# Side-chain replacements in a minibinder for a putative nickel-responsive regulator

The target was a putative nickel-responsive regulator from Halobacteria, or possibly one domain of it.

Target sequence: MSDDLDRISLTLPSSMVDRLDGIVDEWEYASRSEAIRDSLRDFFATYEWESGDEQHHHGTIVIVHDHHVSGIADELQTVQHDMADIITSVQHIHLSHDTCMETLVVEGAGGTITELANRLRAIGGVQQVKVVVVDE

Starting minibinder: GLSVKKFMNYLKKAGDKNIVTVPLERVENGYIYVVHRDDETGEEYVLEVNTGREIDREAVERVKVELVKPDILWVRIYLKDGSELRYTVKAQ

Predicted structure:
């Protein structure tokens, strides 16, 4: 129906406010509020699909991990084995002699994709997990 | 289809082994074809895998097919540059 504006007050680190103001100027936002609303829309969208909806999604999960951590390959394989139903393909490459990247193509319910990503994040030695979900 | 189930049934019967190393038979328009020949019976087990991309036959070091669940195979392609690809093949 109507979406009236509310006034709120925030306390932020000064360096964060300085960075925000720089972006507001560079990207030509009309105000701090406009930039913050854009940021919140992205934040809400991320929360909604990560909250475990039952809709079917296609996506990619990118993992970066320390190759030298003992047992990490076995832990990564165990999680992927457990959730093999939603993983259609994987590419594994060496980024450097210290780090590897895996790209997992996934297809399944949003909640199941989120569970997979969270289990991967929990493995010791995993440095990054990035998730992109697309709709048809 | 039927070739996927036949391959799965072969691996189930292989006792403690549920994985085989197979030659890459052919690459064609986003598919690869792998063939396992049972030395004892002479039967061939063929698997068509949708890779969704062209695979450079000359870049492939070896291929393994593993039964990881009763209805799921993993097909791993080990590349000469040290990277690898893995495809999930389901019965159906």
């Amino acid at each position: 129906m109507s979406d009236d504006l509310d006034r709120i007050s925030l306390t932020l680190p000064s360096s964060m406010v300085d960075r925000l103001d720089g972006i507001v100027d560079e990207w030509e936002y009309a105000s701090r509020s406009e930039a913050i609303r854009d940021s919140l829309r992205d934040f809400f969208a991320t929360y909604e699909w990560e909250s475990g909806d039952e809709q079917h999604h296609h996506g990619t999960i990118v993992i970066v991990h320390d190759h030298h951590v003992s047992g990490i390959a076995d832990e990564l394989q165990t999680v992927q084995h457990d959730m093999a139903d939603i993983i259609t393909s994987v590419q594994h490459i060496h980024l450097s002699h210290d780090t590897c990247m895996e790209t997992l193509v996934v297809e399944g319910a949003g909640g199941t994709i989120t569970e997979l990503a969270n289990r991967l994040r929990a493995i010791g030695g995993v440095q990054q997990v990035k998730v992109v979900v697309v709709d048809e | 289809g039927l070739s996927v189930k036949k391959f799965m049934n072969y691996l189930k019967k292989a006792g403690d082994k549920n994985i085989v190393t197979v030659p890459l038979e052919r690459v064609e328009n986003g598919y690869i074809y792998v063939v396992h020949r049972d030395d004892e019976t002479g039967e061939e087990y063929v698997l068509e895998v949708n890779t969704g991309r062209e695979i450079d036959r000359e870049a492939v070091e070896r291929v393994k097919v593993e039964l990881v669940k009763p209805d799921i195979l993993w097909v791993r392609i080990y590349l000469k540059d040290g990277s690898e690809l893995r495809y999930t093949v389901k019965a159906q």

Every structure and every gain, loss or lack of change described here was computed, not measured.

## K69R+R76E+E84S+R86K

In the starting design, the first baseline, binder K69 touched target H81 and D82, and R76 hydrogen-bonded to target Q77. On binder strand 7, E84 and R86 paired through their backbones with target H92 and V90, and R86 also hydrogen-bonded to target Q80.

Predicted affinity decreased. R69 formed a salt bridge with target D85 and the backbone pairing survived, but the bonds to Q77 and Q80 disappeared, as did packing on H92. Lysine's shorter reach may have mattered at position 86, although no replacement was isolated.

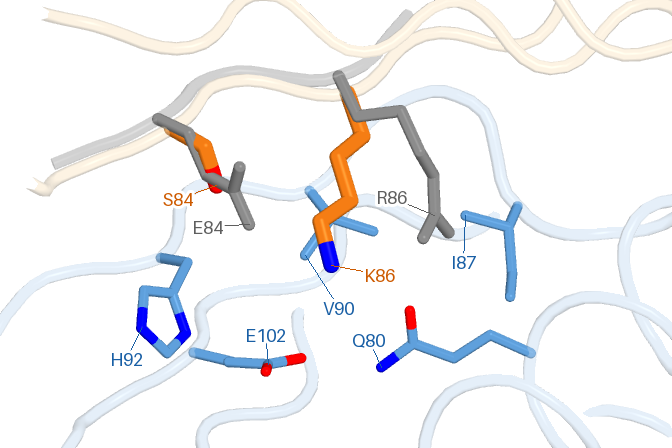
R86K and E84S near target Q80, V90, H92 and E102, with old side chains gray, new ones orange and target residues blue. Each close-up shows one of several predicted models, with close polar atoms joined by dashes; the text counts only contacts that most of the models share.

## V46T+R76Y+E84Q+Y87F

Binder V46 had no steady target contact, while R76, E84 and Y87 met target Q77, H92 and S89, respectively. The predicted effect was neutral, and the baseline stayed. Y76 still bonded to Q77, Q84 kept the backbone pairing, and F87 rested on S89, suggesting that the hydroxyl of Y87 was dispensable.

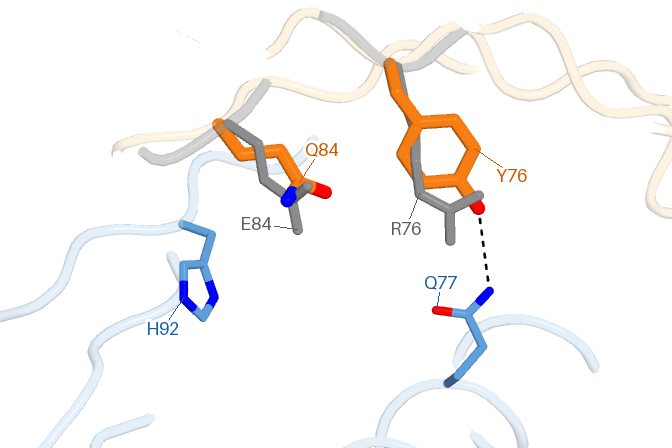
E84Q and R76Y with target H92 and Q77.

## R86F

Besides bonding to target Q80, binder R86 lay against target V90. Phenylalanine here gave a far poorer predicted binder, with no reliably modelled complex. An aromatic ring can cover a valine but cannot donate arginine's hydrogen bonds, a plausible reason for the loss.

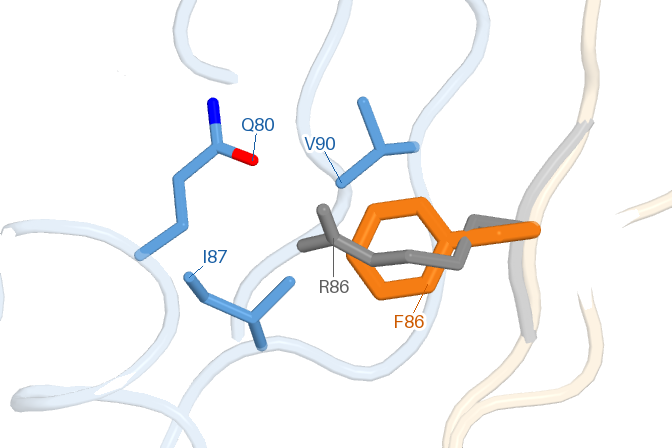
R86F beside target Q80, I87 and V90.

## N18G+V27A+E48R+L79F

These binder residues, in a loop and strands 2, 4 and 6, had no steady contact with the target. Predicted affinity increased, and this variant became the baseline. The new residues made no steady contacts either, and binder R76 lost its bond to target Q77. The contacts did not explain the gain, which could not be assigned to any single replacement.

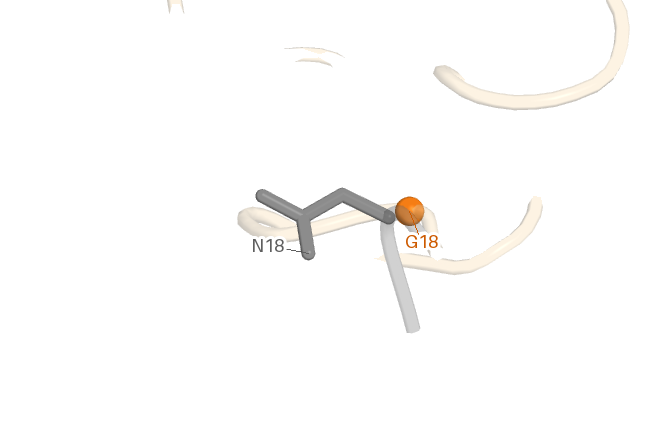
N18G, with no target residue close enough to draw.

## D16E

Binder D16 sat in a loop without a lasting target contact. Predicted affinity was essentially unchanged, so D16 stayed. Glutamate kept the charge and likewise made no steady contact, apparently gaining nothing from its extra length.

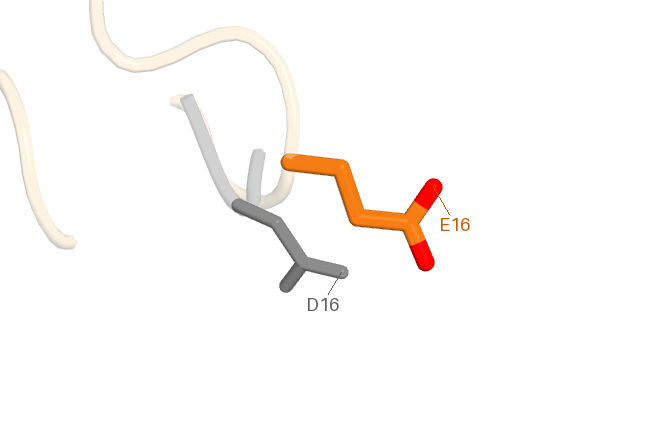
D16E, with no target residue near enough to show.

## R62K

Binder R62, on strand 5, also did not engage the target. The variant was expected to bind about as well as the baseline and was not kept. Lysine preserved the positive charge and stayed out of the interface, which probably explained the tolerance.

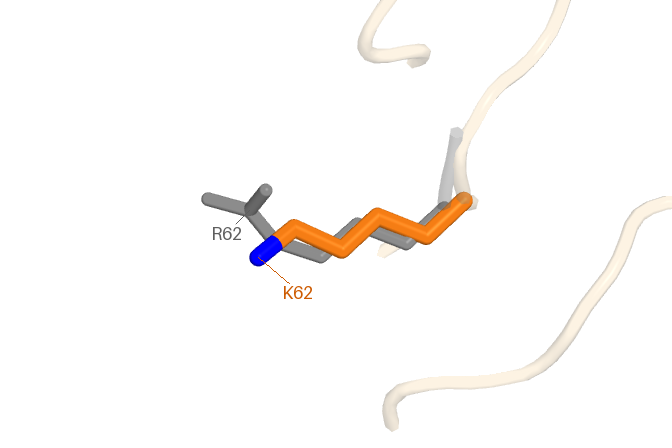
R62K, with no target residue within drawing range.

## R86F

This replacement was repeated on the updated baseline, where binder R86 still contacted target Q80 and V90. The predicted effect was strongly negative. This time a complex was modelled: F86 packed against target I87 and V90 and kept the backbone pairing, but the Q80 bond was gone. Hydrophobic contact seemed a poor substitute for arginine's polar tip.

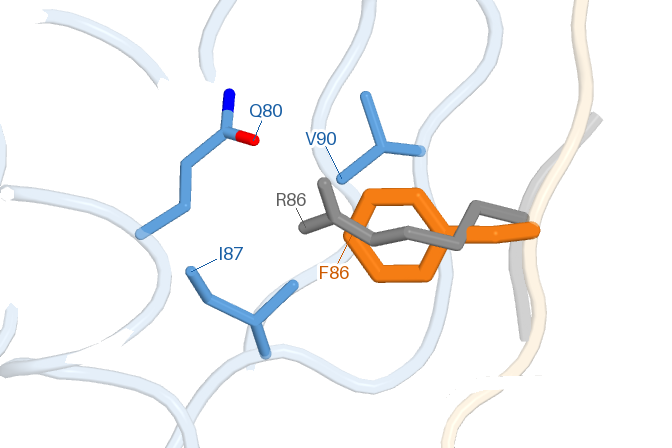
R86F among target Q80, I87 and V90.

## I72V+R86E+Y87K+K90I

Binder I72, on strand 6, lay against target A84 and D85. Along strand 7, R86 reached target Q80 and V90, Y87 touched target S89, and K90 bonded to the backbone of target D85.

The variant was expected to be a much weaker binder, and no dependable binding arrangement emerged. Reversing the charge at position 86, near target E102, may have contributed, but the other replacements could also have done harm.

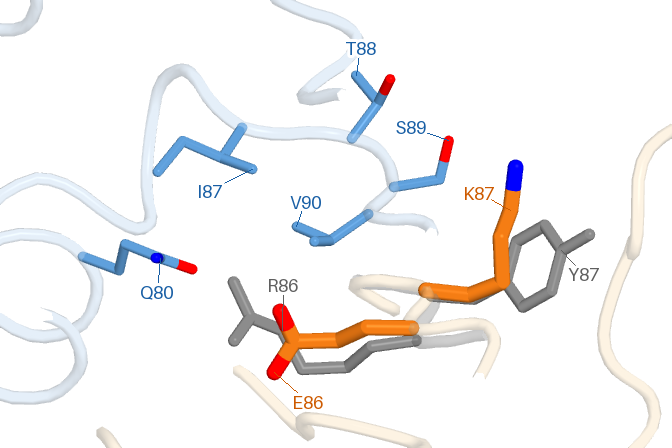
R86E and Y87K laid onto the earlier design's pose, near target Q80, I87, S89 and V90.

## R53Q+V68Y+R86T+K90H

Binder loop residue R53 only grazed target Q91, and V68 met target H81 through packing and a backbone hydrogen bond. R86 and K90 bonded to target Q80 and D85. Predicted affinity decreased sharply, and the binder could not be placed with confidence. Threonine was probably too short to stand in for R86, though its effect was not separated from the rest.

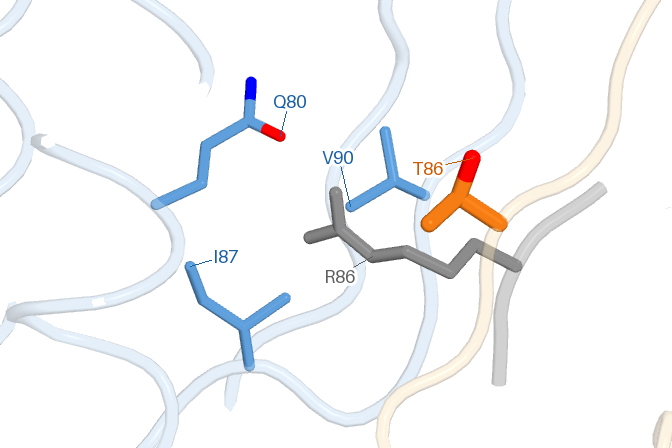
R86T near target Q80, I87 and V90.

## R76E

In this baseline, binder R76 on strand 6 merely brushed target Q77. Its replacement gave a far better predicted binder, which became the new baseline.

E76 itself hardly touched target Q77 and H81, but its surroundings changed. Binder W74 left Q77, gained a hydrogen bond to H81 and packed against target A84, while binder K69 gained packing on target D82. Binder V68 lost its backbone bond to H81, and binder T88 its packing on target T88.

The benefit was probably indirect, with the smaller, acidic side chain letting W74 settle against the target helix. R76E had also been in the first, poorer variant, where the other replacements or the different background may have masked its value.

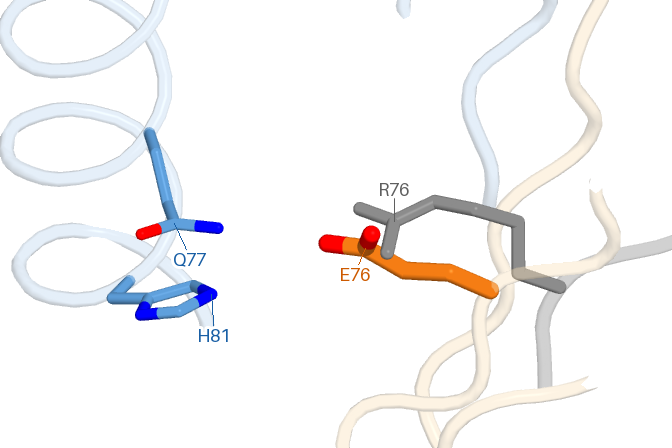
R76E beside target Q77 and H81.

## R53L+I72R+E84H+T88S

Binder R53 skimmed target Q91, I72 covered target A84 and D85, and E84 paired with target H92. Binder T88 hydrogen-bonded to the backbones of target I87 and T88.

The predicted effect was strongly negative. R72 formed a salt bridge with D85 and H84 kept its contacts with H92, but S88 lost the bond to I87. Binder K69 also let go of target D82, and W74 lost its bond to target H81. The new charge pair apparently could not offset this disruption.

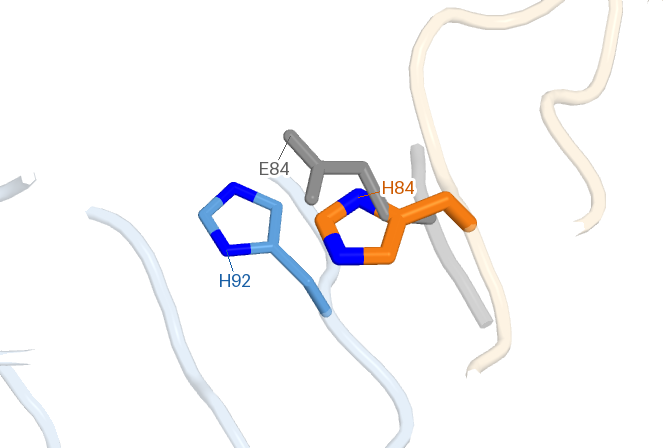
E84H against target H92.

## R53L

Here the loop residue R53, with its faint contact to target Q91, was replaced alone. Predicted affinity barely moved, and the baseline stayed. L53 made no steady contact, while binder T88 picked up packing on target A84. This suggested that the previous loss came from the other replacements.

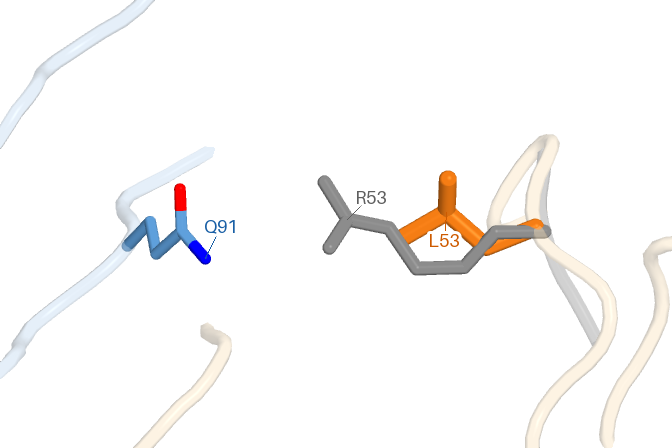
R53L near target Q91.

## I72K+L85H+Y87H+K90H

Binder I72 rested on target A84 and D85, L85 on target Q91, and Y87 on target S89, while K90 bonded to the D85 backbone. The set was expected to reduce affinity greatly and yielded no trustworthy complex. Exchanging several hydrophobic or aromatic side chains for more polar ones may have undermined both the interface and the binder's own sheet.

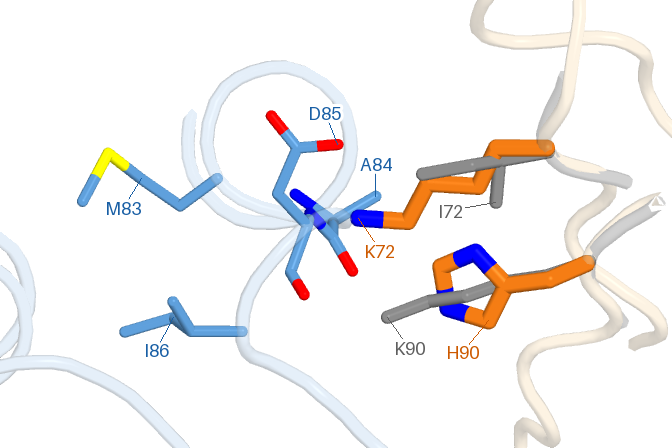
I72K and K90H laid onto the earlier design's pose, near target A84 and D85.

## K64F+K69R+S83N+Y87F

Binder K64 lightly touched target Q77, and K69 by now had a salt bridge to target D85 as well as its D82 contacts. S83 and Y87 lay against target I93 and S89.

This was a poorer predicted binder. F64 had no steady contact, but R69 and F87 reproduced the old interactions, and N83 added a bond to the backbone of target H94. These contacts offered no clear explanation.

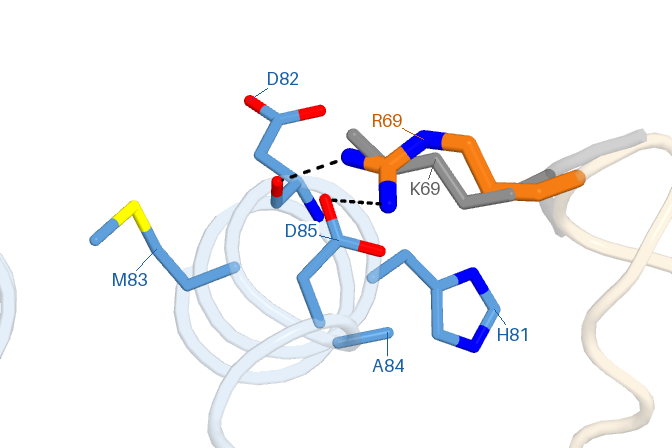
K69R near target H81, D82 and D85.

## V68S+W74M+G82D+R86A

Binder V68 touched target H81, and G82 made a backbone hydrogen bond to target H94. W74 spanned target Q80, H81, A84, I87 and V90. R86 had a salt bridge to target E102 alongside its Q80 and V90 contacts.

Predicted affinity decreased steeply, leaving no credible model of the complex. Removing both the broad tryptophan ring and the arginine probably stripped the center of the interface, though individual effects remained unresolved.

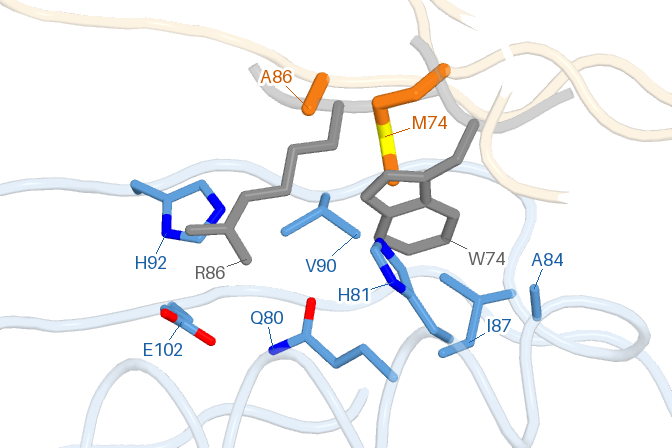
R86A and W74M with target Q80, H81, A84, V90 and E102.

## L85I

Binder L85, on strand 7, packed against target Q91. Isoleucine was expected to make a weaker binder. It only grazed target V90 and Q91, probably because branching nearer the backbone left less bulk where leucine had met Q91.

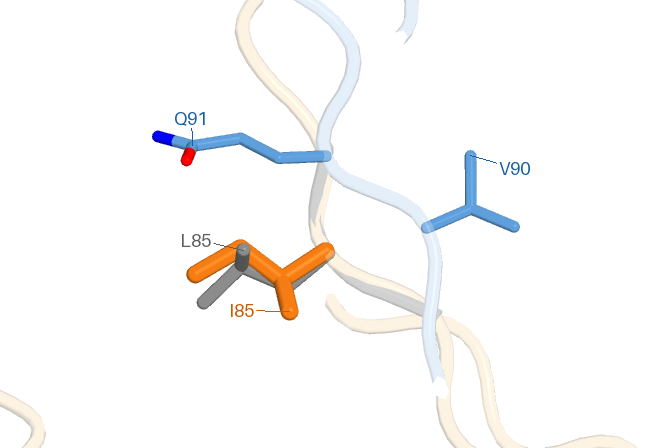
L85I beside target V90 and Q91.

## D81N

Binder D81, in the loop before strand 7, had marginal contact with target H94. The predicted effect was negligible, and the replacement was not kept. N81 was similarly peripheral, so the charge seemed unimportant here.

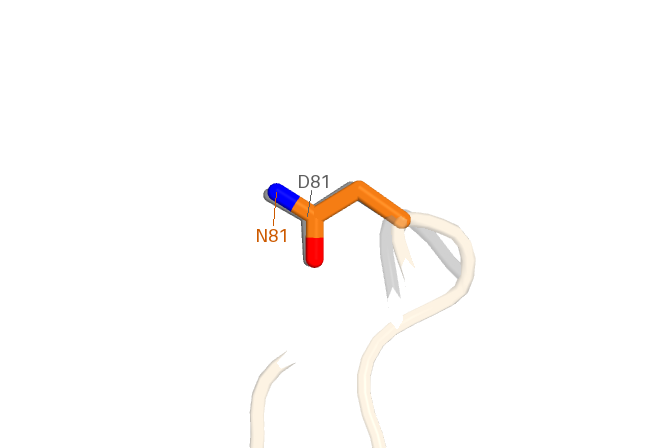
D81N, with no target residue close enough to appear.

## E84D

Binder E84 paired with the backbone of target H92 and packed against that residue. Predicted affinity held steady, and the baseline was retained. D84 preserved both interactions and added a hydrogen bond to H92, which evidently brought no net benefit.

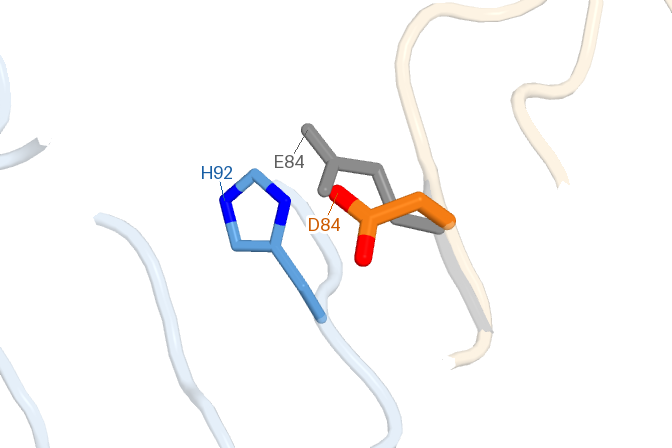
E84D against target H92.

## The final design and what the target favors

The best design carried N18G+V27A+E48R+R76E+L79F. It was expected to be a far stronger binder than the starting design, and its interface was modelled with confidence.

Final minibinder: GLSVKKFMNYLKKAGDKGIVTVPLERAENGYIYVVHRDDETGEEYVLRVNTGREIDREAVERVKVELVKPDILWVEIYFKDGSELRYTVKAQ

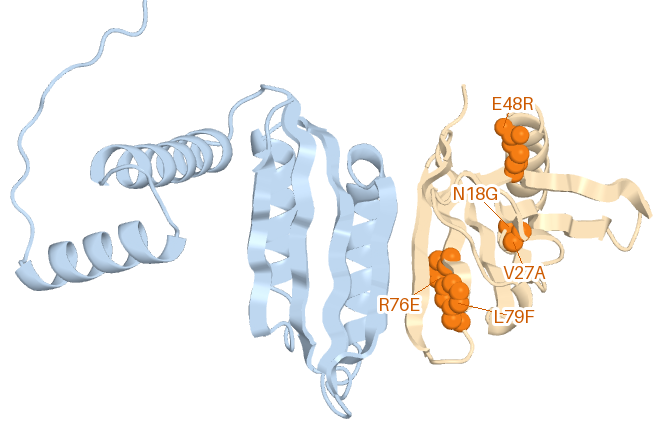
The final complex, with the target pale blue, the binder pale orange and side chains that differ from the start as orange spheres.

The predictions favored a binder strand that paired with the target's strand, through binder positions 84, 86 and 88 against target H92, V90 and T88. Arginine was preferred at 86, where it reached target Q80 and E102, and every variant that replaced it had lower predicted affinity. Leucine suited 85 better than isoleucine, while 84 accepted either acidic residue and 87 appeared to tolerate phenylalanine.

Against the target helix, the favored design placed hydrophobic V68 and I72 on target H81 and A84, with the large W74 ring between helix and strand. Lysines at binder positions 69 and 90 engaged target D82 and D85. These positions were changed only in combinations, so their individual importance was less certain. Glutamate at 76 gave the clearest single predicted gain despite little direct contact.

The predictions argued against removing R86 or exchanging several packing residues at once for polar ones. An added salt bridge or hydrogen bond did not by itself raise predicted affinity, and the best design kept the strand pairing and the contacts around W74 intact.